Designing a minibinder for a Microbacterium TfoX-like protein

The target is a TfoX-like protein from Microbacterium, possibly a single domain of it: MPLSEAQGELTDRVRALLADEPDLEEKAMFGSRAFLLDEKIVVAVFRDASLLVRVHVEEAASLVLEPGASPAVMGPQRREMGPGWLLVDHDHLDDDTRLLFWLDAARDFRRGQG

The starting design is a 75-residue minibinder: DNEEELDRLFDEFFELVDEIAKETGESPDDIMEWVFDEYLKHFDDDDEFFSPKSMRKMIRILKEKLEKMRRKRKQ

A model of the two together, with the target as the first chain:
């Protein structure tokens, strides 16, 4: 299996769902695929096809309860990246409606930051 | 070995984020975003997610930010 067929598939779906954004950029970052709006990260597709999402901190407590969501962690001790960083398991992103839900949350954050 | 090195690097990374947050009043979320943005601006090594190599580069970025801020404050 190439790097991750699931990663490539999810990346293609994210690209398609964000295609109407005039400022969208993609960059490779440590084997992941980062999507940027106005030169700032909005989501990233990890090698295991999980989705890293930046959200409003005030919404994170409810968003983290969504299926497949958890606080984004890094490293062997699973240190949290911050309250506004969530990770969504691939198994709960099969449906484009669910994927769009997360992309909308990420876009709401980015647009609210100006 | 490799897992222990990554553990130490992640510990150092988060200690720097916390220290910068304390000194600047910025949220850890914003500092995390800033270091990723800085990394993406200057580096083209995309083969390993959170490897020792990439962690060392991000640590260097955070150390330079902290040193610059402390030098400025002493002046």
């Amino acid at each position: 299996m190439p790097l991750s067929e699931a990663q490539g598939e999810l990346t293609d779906r994210v690209r398609a769902l964000l295609a109407d954004e005039p400022d969208l950029e993609e960059k490779a970052m440590f084997g992941s695929r980062a999507f940027l709006l106005d030169e700032k990260i909005v989501v990233a597709v990890f090698r295991d096809a999980s989705l890293l999402v930046r959200v409003h901190v005030e919404e994170a407590a409810s968003l983290v309860l969504e299926p497949g969501a958890s606080p984004a962690v890094m490293g062997p001790q699973r240190r949290e990246m911050g309250p506004g960083w969530l990770l969504v398991d691939h198994d709960h992103l099969d449906d484009d409606t669910r994927l769009l839900f997360w992309l909308d949350a990420a876009r709401d954050f980015r647009r609210g930051q100006g | 070995d490799n897992e222990e090195e990554l553990d130490r690097l992640f510990d150092e990374f988060f200690e720097l984020v916390d220290e910068i947050a304390k000194e600047t009043g910025e949220s850890p979320d914003d500092i995390m975003e800033w270091v990723f943005d800085e990394y993406l601006k200057h580096f083209d090594d995309d083969d390993e997610f959170f490897s020792p190599k990439s962690m060392r580069k991000m640590i260097r970025i955070l150390k330079e930010k902290l040193e610059k801020m402390r030098r400025k404050r002493k002046q």

All structures and binding outcomes here are computer predictions, not measurements.

1. The starting design is our first template, the best design so far. Its Met32, in helix 2, rests against target Met81 and Trp85. With M32R, the binder likely ranks far below the template. No reliable complex emerges, plausibly because this oily patch is a costly place to bury a charge.

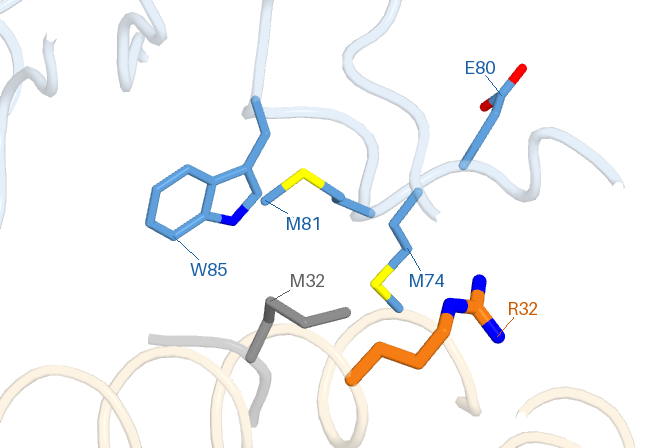
M32R near target Met81 and Trp85, with the old side chain gray, the new one orange and target residues blue. The close-ups each come from a single predicted structure, whose polar contacts are dashed; some don't hold up in repeat predictions, and the text doesn't count them.

2. D18L replaces an aspartate in the binder's first helix that forms a salt bridge with target Arg79. The predicted outcome is a large loss of binding. The binder's placement becomes uncertain; leucine presumably leaves the arginine without its charge partner.

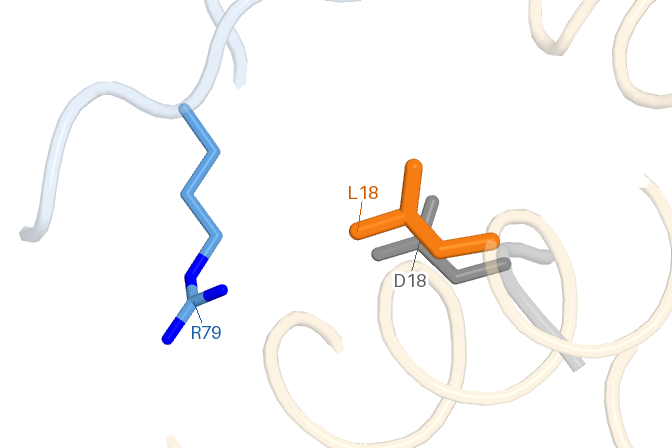
D18L beside target Arg79.

3. D37H alters helix 2, where binder Asp37 lies against target Lys40 and pairs with its charge. This variant's engagement with the target likely fades. Without a dependable structure the cause is unclear, though histidine's rigid ring may fit poorly here.

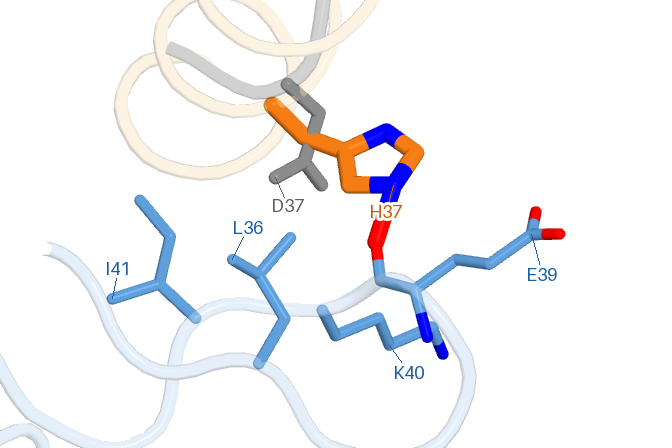
D37H near target Lys40 and Ile41.

4. Binder Phe14, in helix 1, leans on target Met74 and Arg79. After F14N, the predicted affinity is much lower. The model settles on no clear arrangement, and a small amide probably cannot replace the ring's broad nonpolar surface.

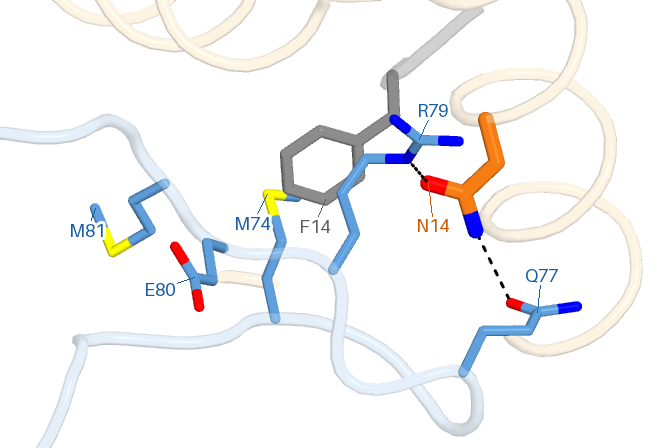
F14N near target Met74 and Arg79.

5. E33I changes a helix 2 glutamate that forms salt bridges with target Lys40, Arg54 and Arg110, while F50D changes a loop phenylalanine touching target Phe30 and Met74. With both, the binder likely ranks below the template. The docking is uncertain. Removing a charge from a basic site and adding one to a hydrophobic site could each be responsible.

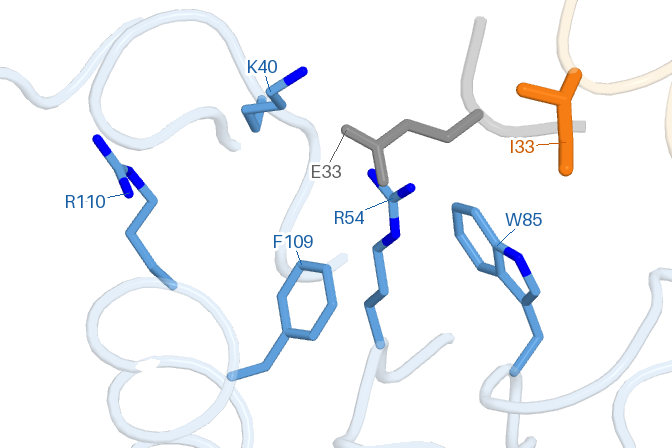
E33I among target Lys40, Arg54 and Arg110.

6. D45W acts on the binder's loop, where Asp45 only grazes target Phe30. The expected result is a loss of binding, with no trustworthy complex. So faint an original contact explains little, but the loop may depend on aspartate for its shape.

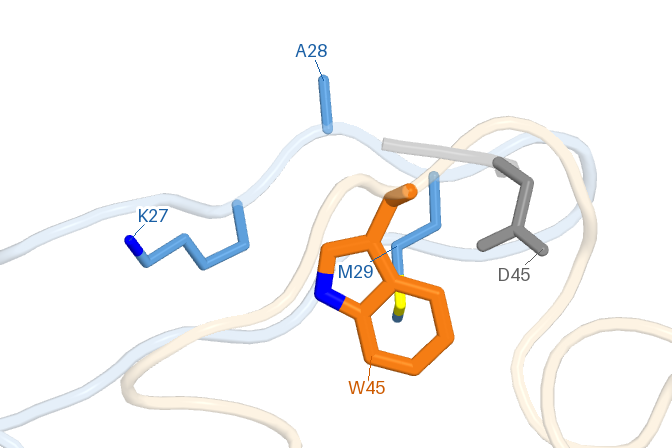
D45W near target Lys27, Ala28 and Met29.

7. Next in the loop, binder Asp46 makes a backbone-to-backbone hydrogen bond with target Gly31. The D46I variant's hold on the target likely weakens, and its position is unresolved. Isoleucine has the same backbone groups, so the effect may be indirect: a branched side chain favors different backbone angles.

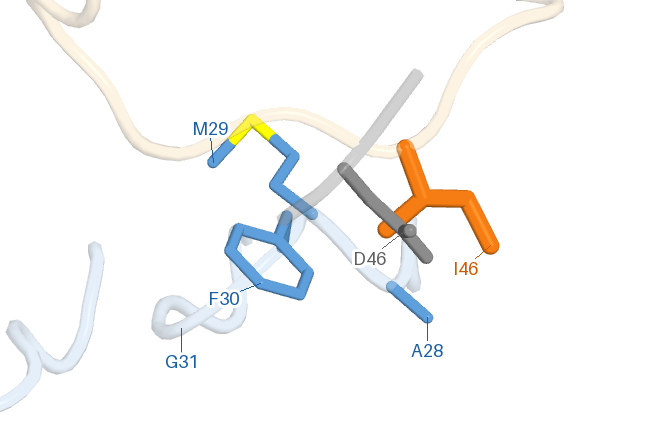
D46I near target Phe30 and Gly31.

8. F14Y adds a hydroxyl to the binder ring that meets target Met74 and Arg79. Afterward, the computed affinity is far lower, and no convincing complex forms. Together with F14N, this suggests a snug site with little tolerance for polar groups.

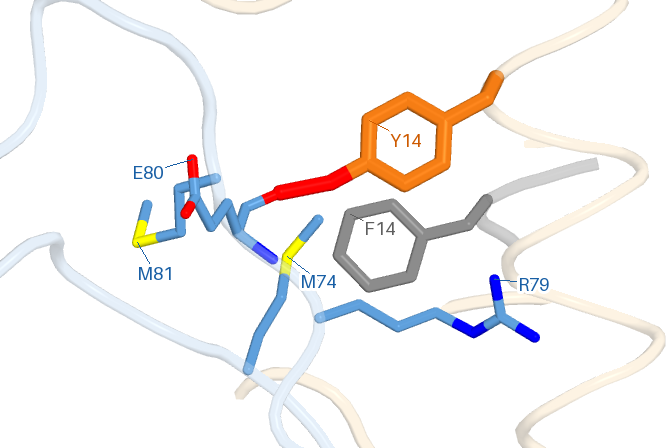
F14Y near target Met74 and Arg79.

9. D37N turns binder Asp37, the salt-bridge partner of target Lys40, into an amide. With it, the binder likely ranks above the template, and this design becomes the new template. Asn37 still lies against Lys40 and now hydrogen bonds to the backbone of target Ile41, while binder Leu40 picks up target Ala34. Asparagine keeps aspartate's size but can donate a hydrogen bond, which seems to matter more here than charge.

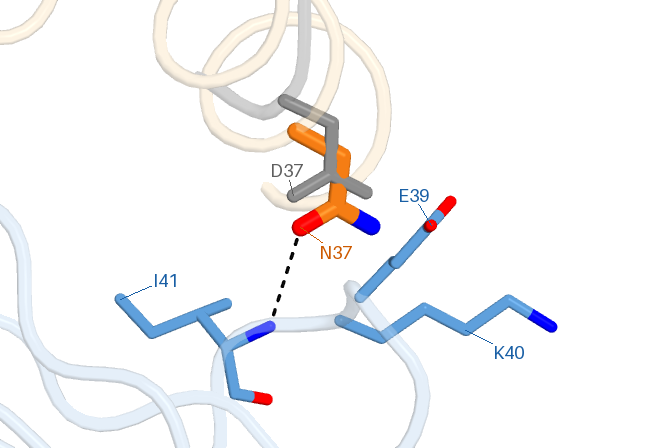
D37N beside target Lys40 and Ile41.

10. F50L trims the binder's loop residue that contacts target Phe30 and Met74. The modelled outcome is weaker binding. Leu50 reaches Met74 but no longer Phe30, so contact with that target ring may be the more valuable one.

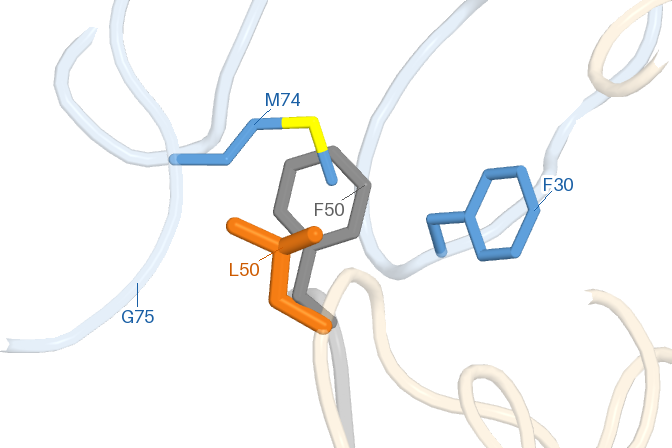
F50L near target Phe30 and Met74.

11. Binder Pro28, early in helix 2, only brushes target Met81. The P28Q variant's engagement with the target likely intensifies, and it takes over as the template. Gln28 lies along Met81 and hydrogen bonds to the backbone of target Glu80 and Met81, which proline cannot do. That apparently outweighs a lost hydrogen bond from binder Asp44 to the backbone of target Ala28.

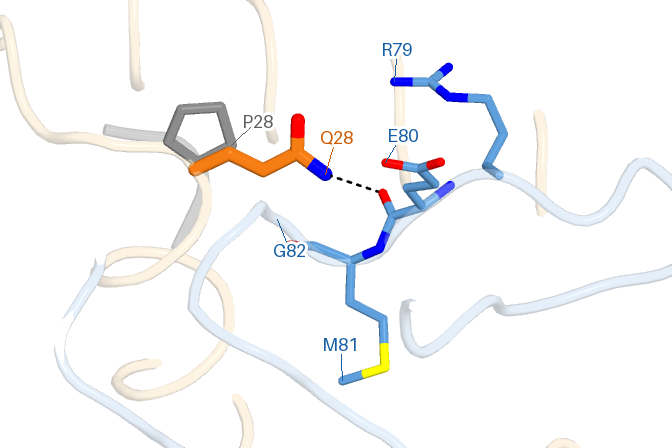
P28Q beside target Glu80 and Met81.

12. F13L shrinks a helix 1 side chain touching target Met74, and E33P replaces the glutamate that now pairs with target Arg54 and Arg110 and rests on Trp85. After both substitutions, the predicted affinity is much lower. No reliable complex is found. Proline removes the charge and may distort helix 2, though its effect cannot be separated from that of F13L.

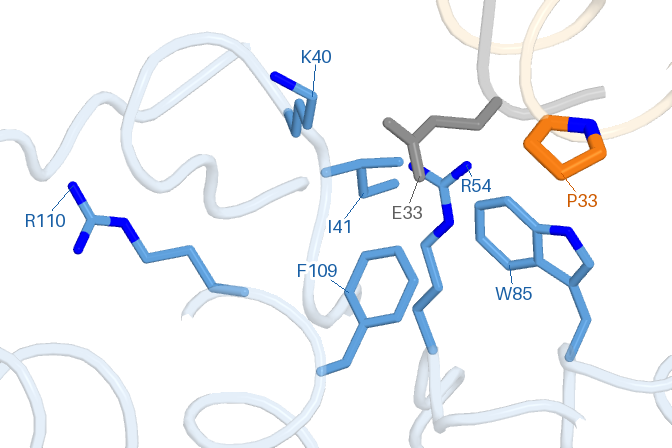
E33P near target Arg54, Trp85 and Arg110.

13. D29S and F50I come together. Binder Asp29, in helix 2, touches target Gly82, Pro83 and Trp85, and hydrogen bonds to the Gly84 backbone and, through its own backbone, to Trp85. Binder Phe50 touches target Phe30 and Met74. With the pair, the binder likely ranks above the template and replaces it. Ser29 keeps the hydrogen bonds with less bulk, and Ile50 retains Phe30, the contact leucine lost. Binder Phe36 gains target Met74 as binder Phe13 and Met32 leave it, and binder Asp45 bonds to the target's Phe30 backbone. The interface may simply seat better, and neither substitution can take sole credit.

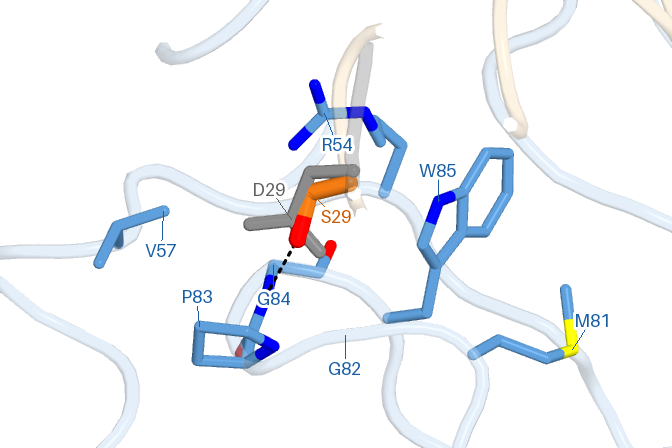
D29S beside target Gly82, Pro83, Gly84 and Trp85.

14. N37W and K41Q both fall in helix 2, where Asn37 contacts target Lys40 and the Ile41 backbone, and Lys41 skims target Lys27. The predicted outcome is a large drop in binding. Trp37 gives up the hydrogen bond and lies on target Leu36 and Glu39, while Gln41 remains peripheral. Binder Met32 and Phe36 both lose target Trp85, suggesting that the big ring displaces the helix, although K41Q may contribute.

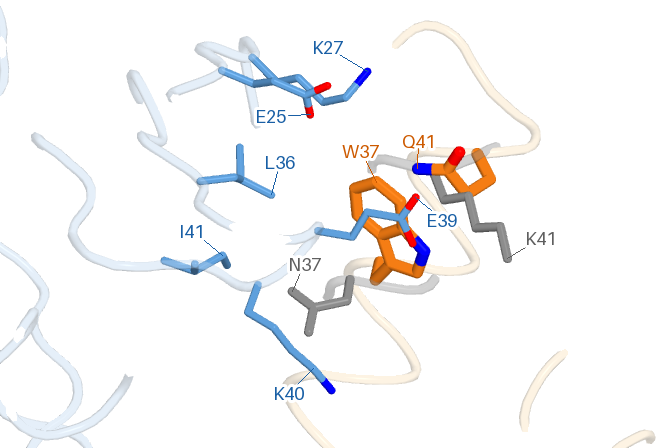
N37W and K41Q near target Lys27, Leu36, Glu39, Lys40 and Ile41.

15. Binder Asp7, in helix 1, sits against target Pro76. The D7I variant's engagement likely remains steady, and the template stays. Ile7 makes the same contact, so this spot seems indifferent to charge.

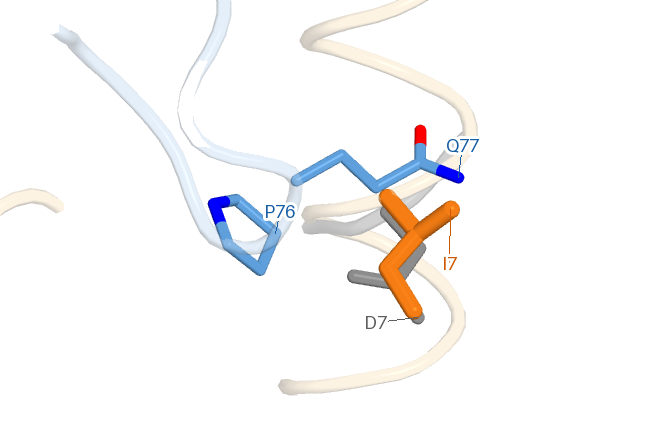
D7I near target Pro76 and Gln77.

16. Binder Phe49, in the loop, rests on target Arg47. After F49E, the expected affinity is about the same, leaving the template in place. Glu49 only grazes target Phe30, Gly31 and Arg47 and forms no salt bridge, so the ring was probably contributing little.

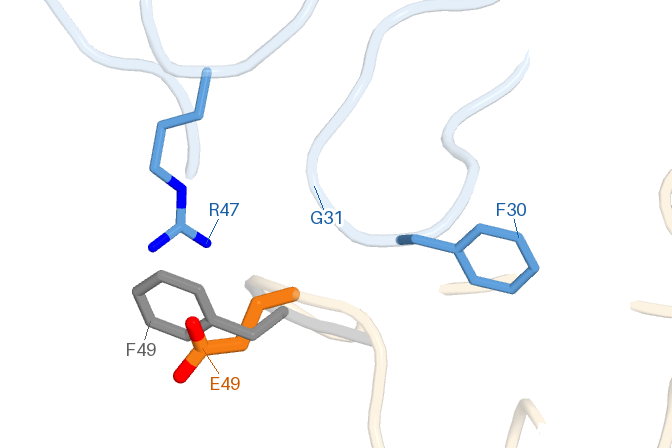
F49E near target Phe30, Gly31 and Arg47.

17. D45P revisits binder Asp45, which in this template touches target Met29 and Phe30 and hydrogen bonds to the Phe30 backbone. With proline here, the binder likely ranks below the template. Pro45 makes no lasting contact, and the backbone bond to target Gly31 shifts from binder Asp47 to Glu48. As with D45W, losing aspartate may unsettle the loop, and new contacts from binder Asp7 and Phe43 do not appear to compensate.

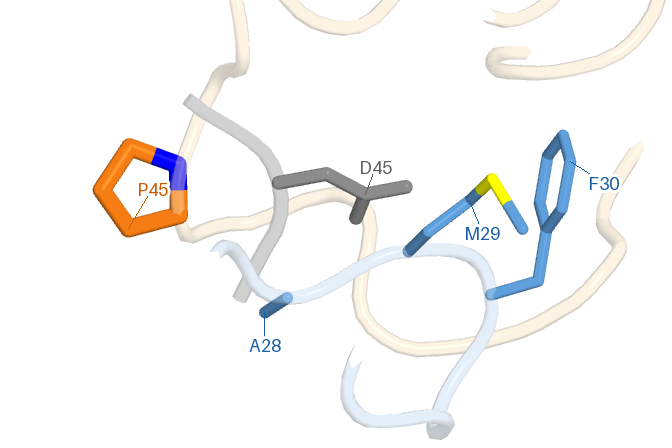
D45P near target Ala28, Met29 and Phe30.

18. F36L alters a helix 2 ring that contacts target Met74, Met81 and Trp85. The prediction is no real change in binding, so the template stands. The new leucine keeps only Trp85, but binder Met32 now reaches Met74, perhaps making up the difference.

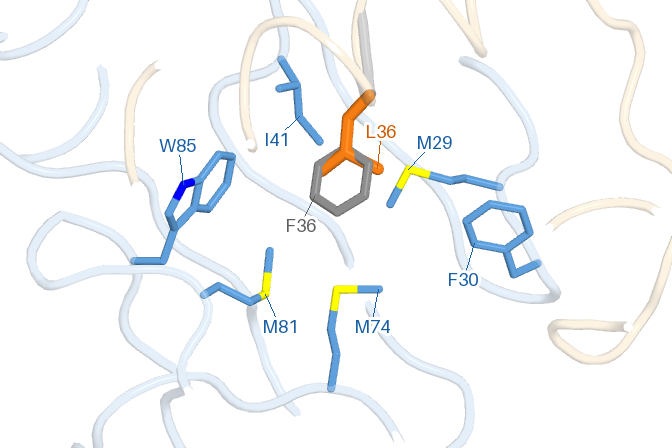
F36L near target Met74, Met81 and Trp85.

The best overall is design 13, which carries P28Q, D29S, D37N and F50I and is predicted to bind far better than the start, with a confidently modelled interface: DNEEELDRLFDEFFELVDEIAKETGESQSDIMEWVFNEYLKHFDDDDEFISPKSMRKMIRILKEKLEKMRRKRKQ

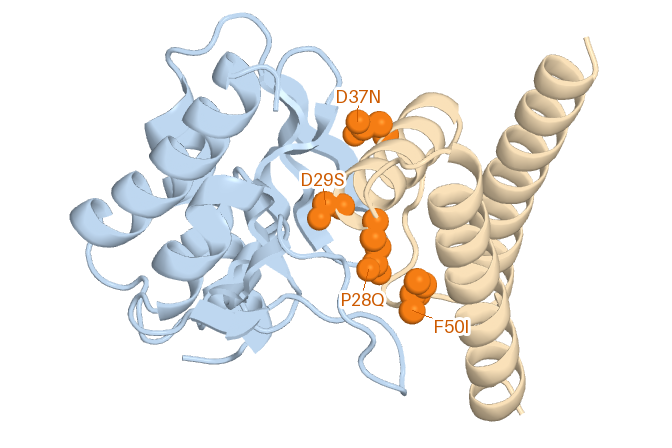
The final complex, with the target pale blue, the binder pale orange and side chains that differ from the start as orange spheres.

For this target, the predictions favor nonpolar cover over Met74, Met81 and Trp85. The binder supplies it with phenylalanine at 14, methionine at 32 and phenylalanine or leucine at 36, alongside Phe10. Target Phe30 is a second hydrophobic anchor, met by binder Tyr39, Ser54, Met58 and position 50, where phenylalanine or isoleucine (tested only with D29S) maintains the contact.

Around these patches, the predictions favor polar side chains that bond to the target's backbone: glutamine at binder position 28, a small residue such as serine at 29, asparagine at 37 and aspartate at 45. They also favor keeping binder Asp18 opposite target Arg79, and the favored designs retain binder Asp30 and Glu33 opposite target Arg54, although neither was changed alone. Binder positions 7 and 49 look tolerant.

The things to avoid, by these predictions, are polar groups at binder position 14, arginine at 32, rings at 37, leucine at 50, and hydrophobic replacements for the aspartates at 18, 45 and 46.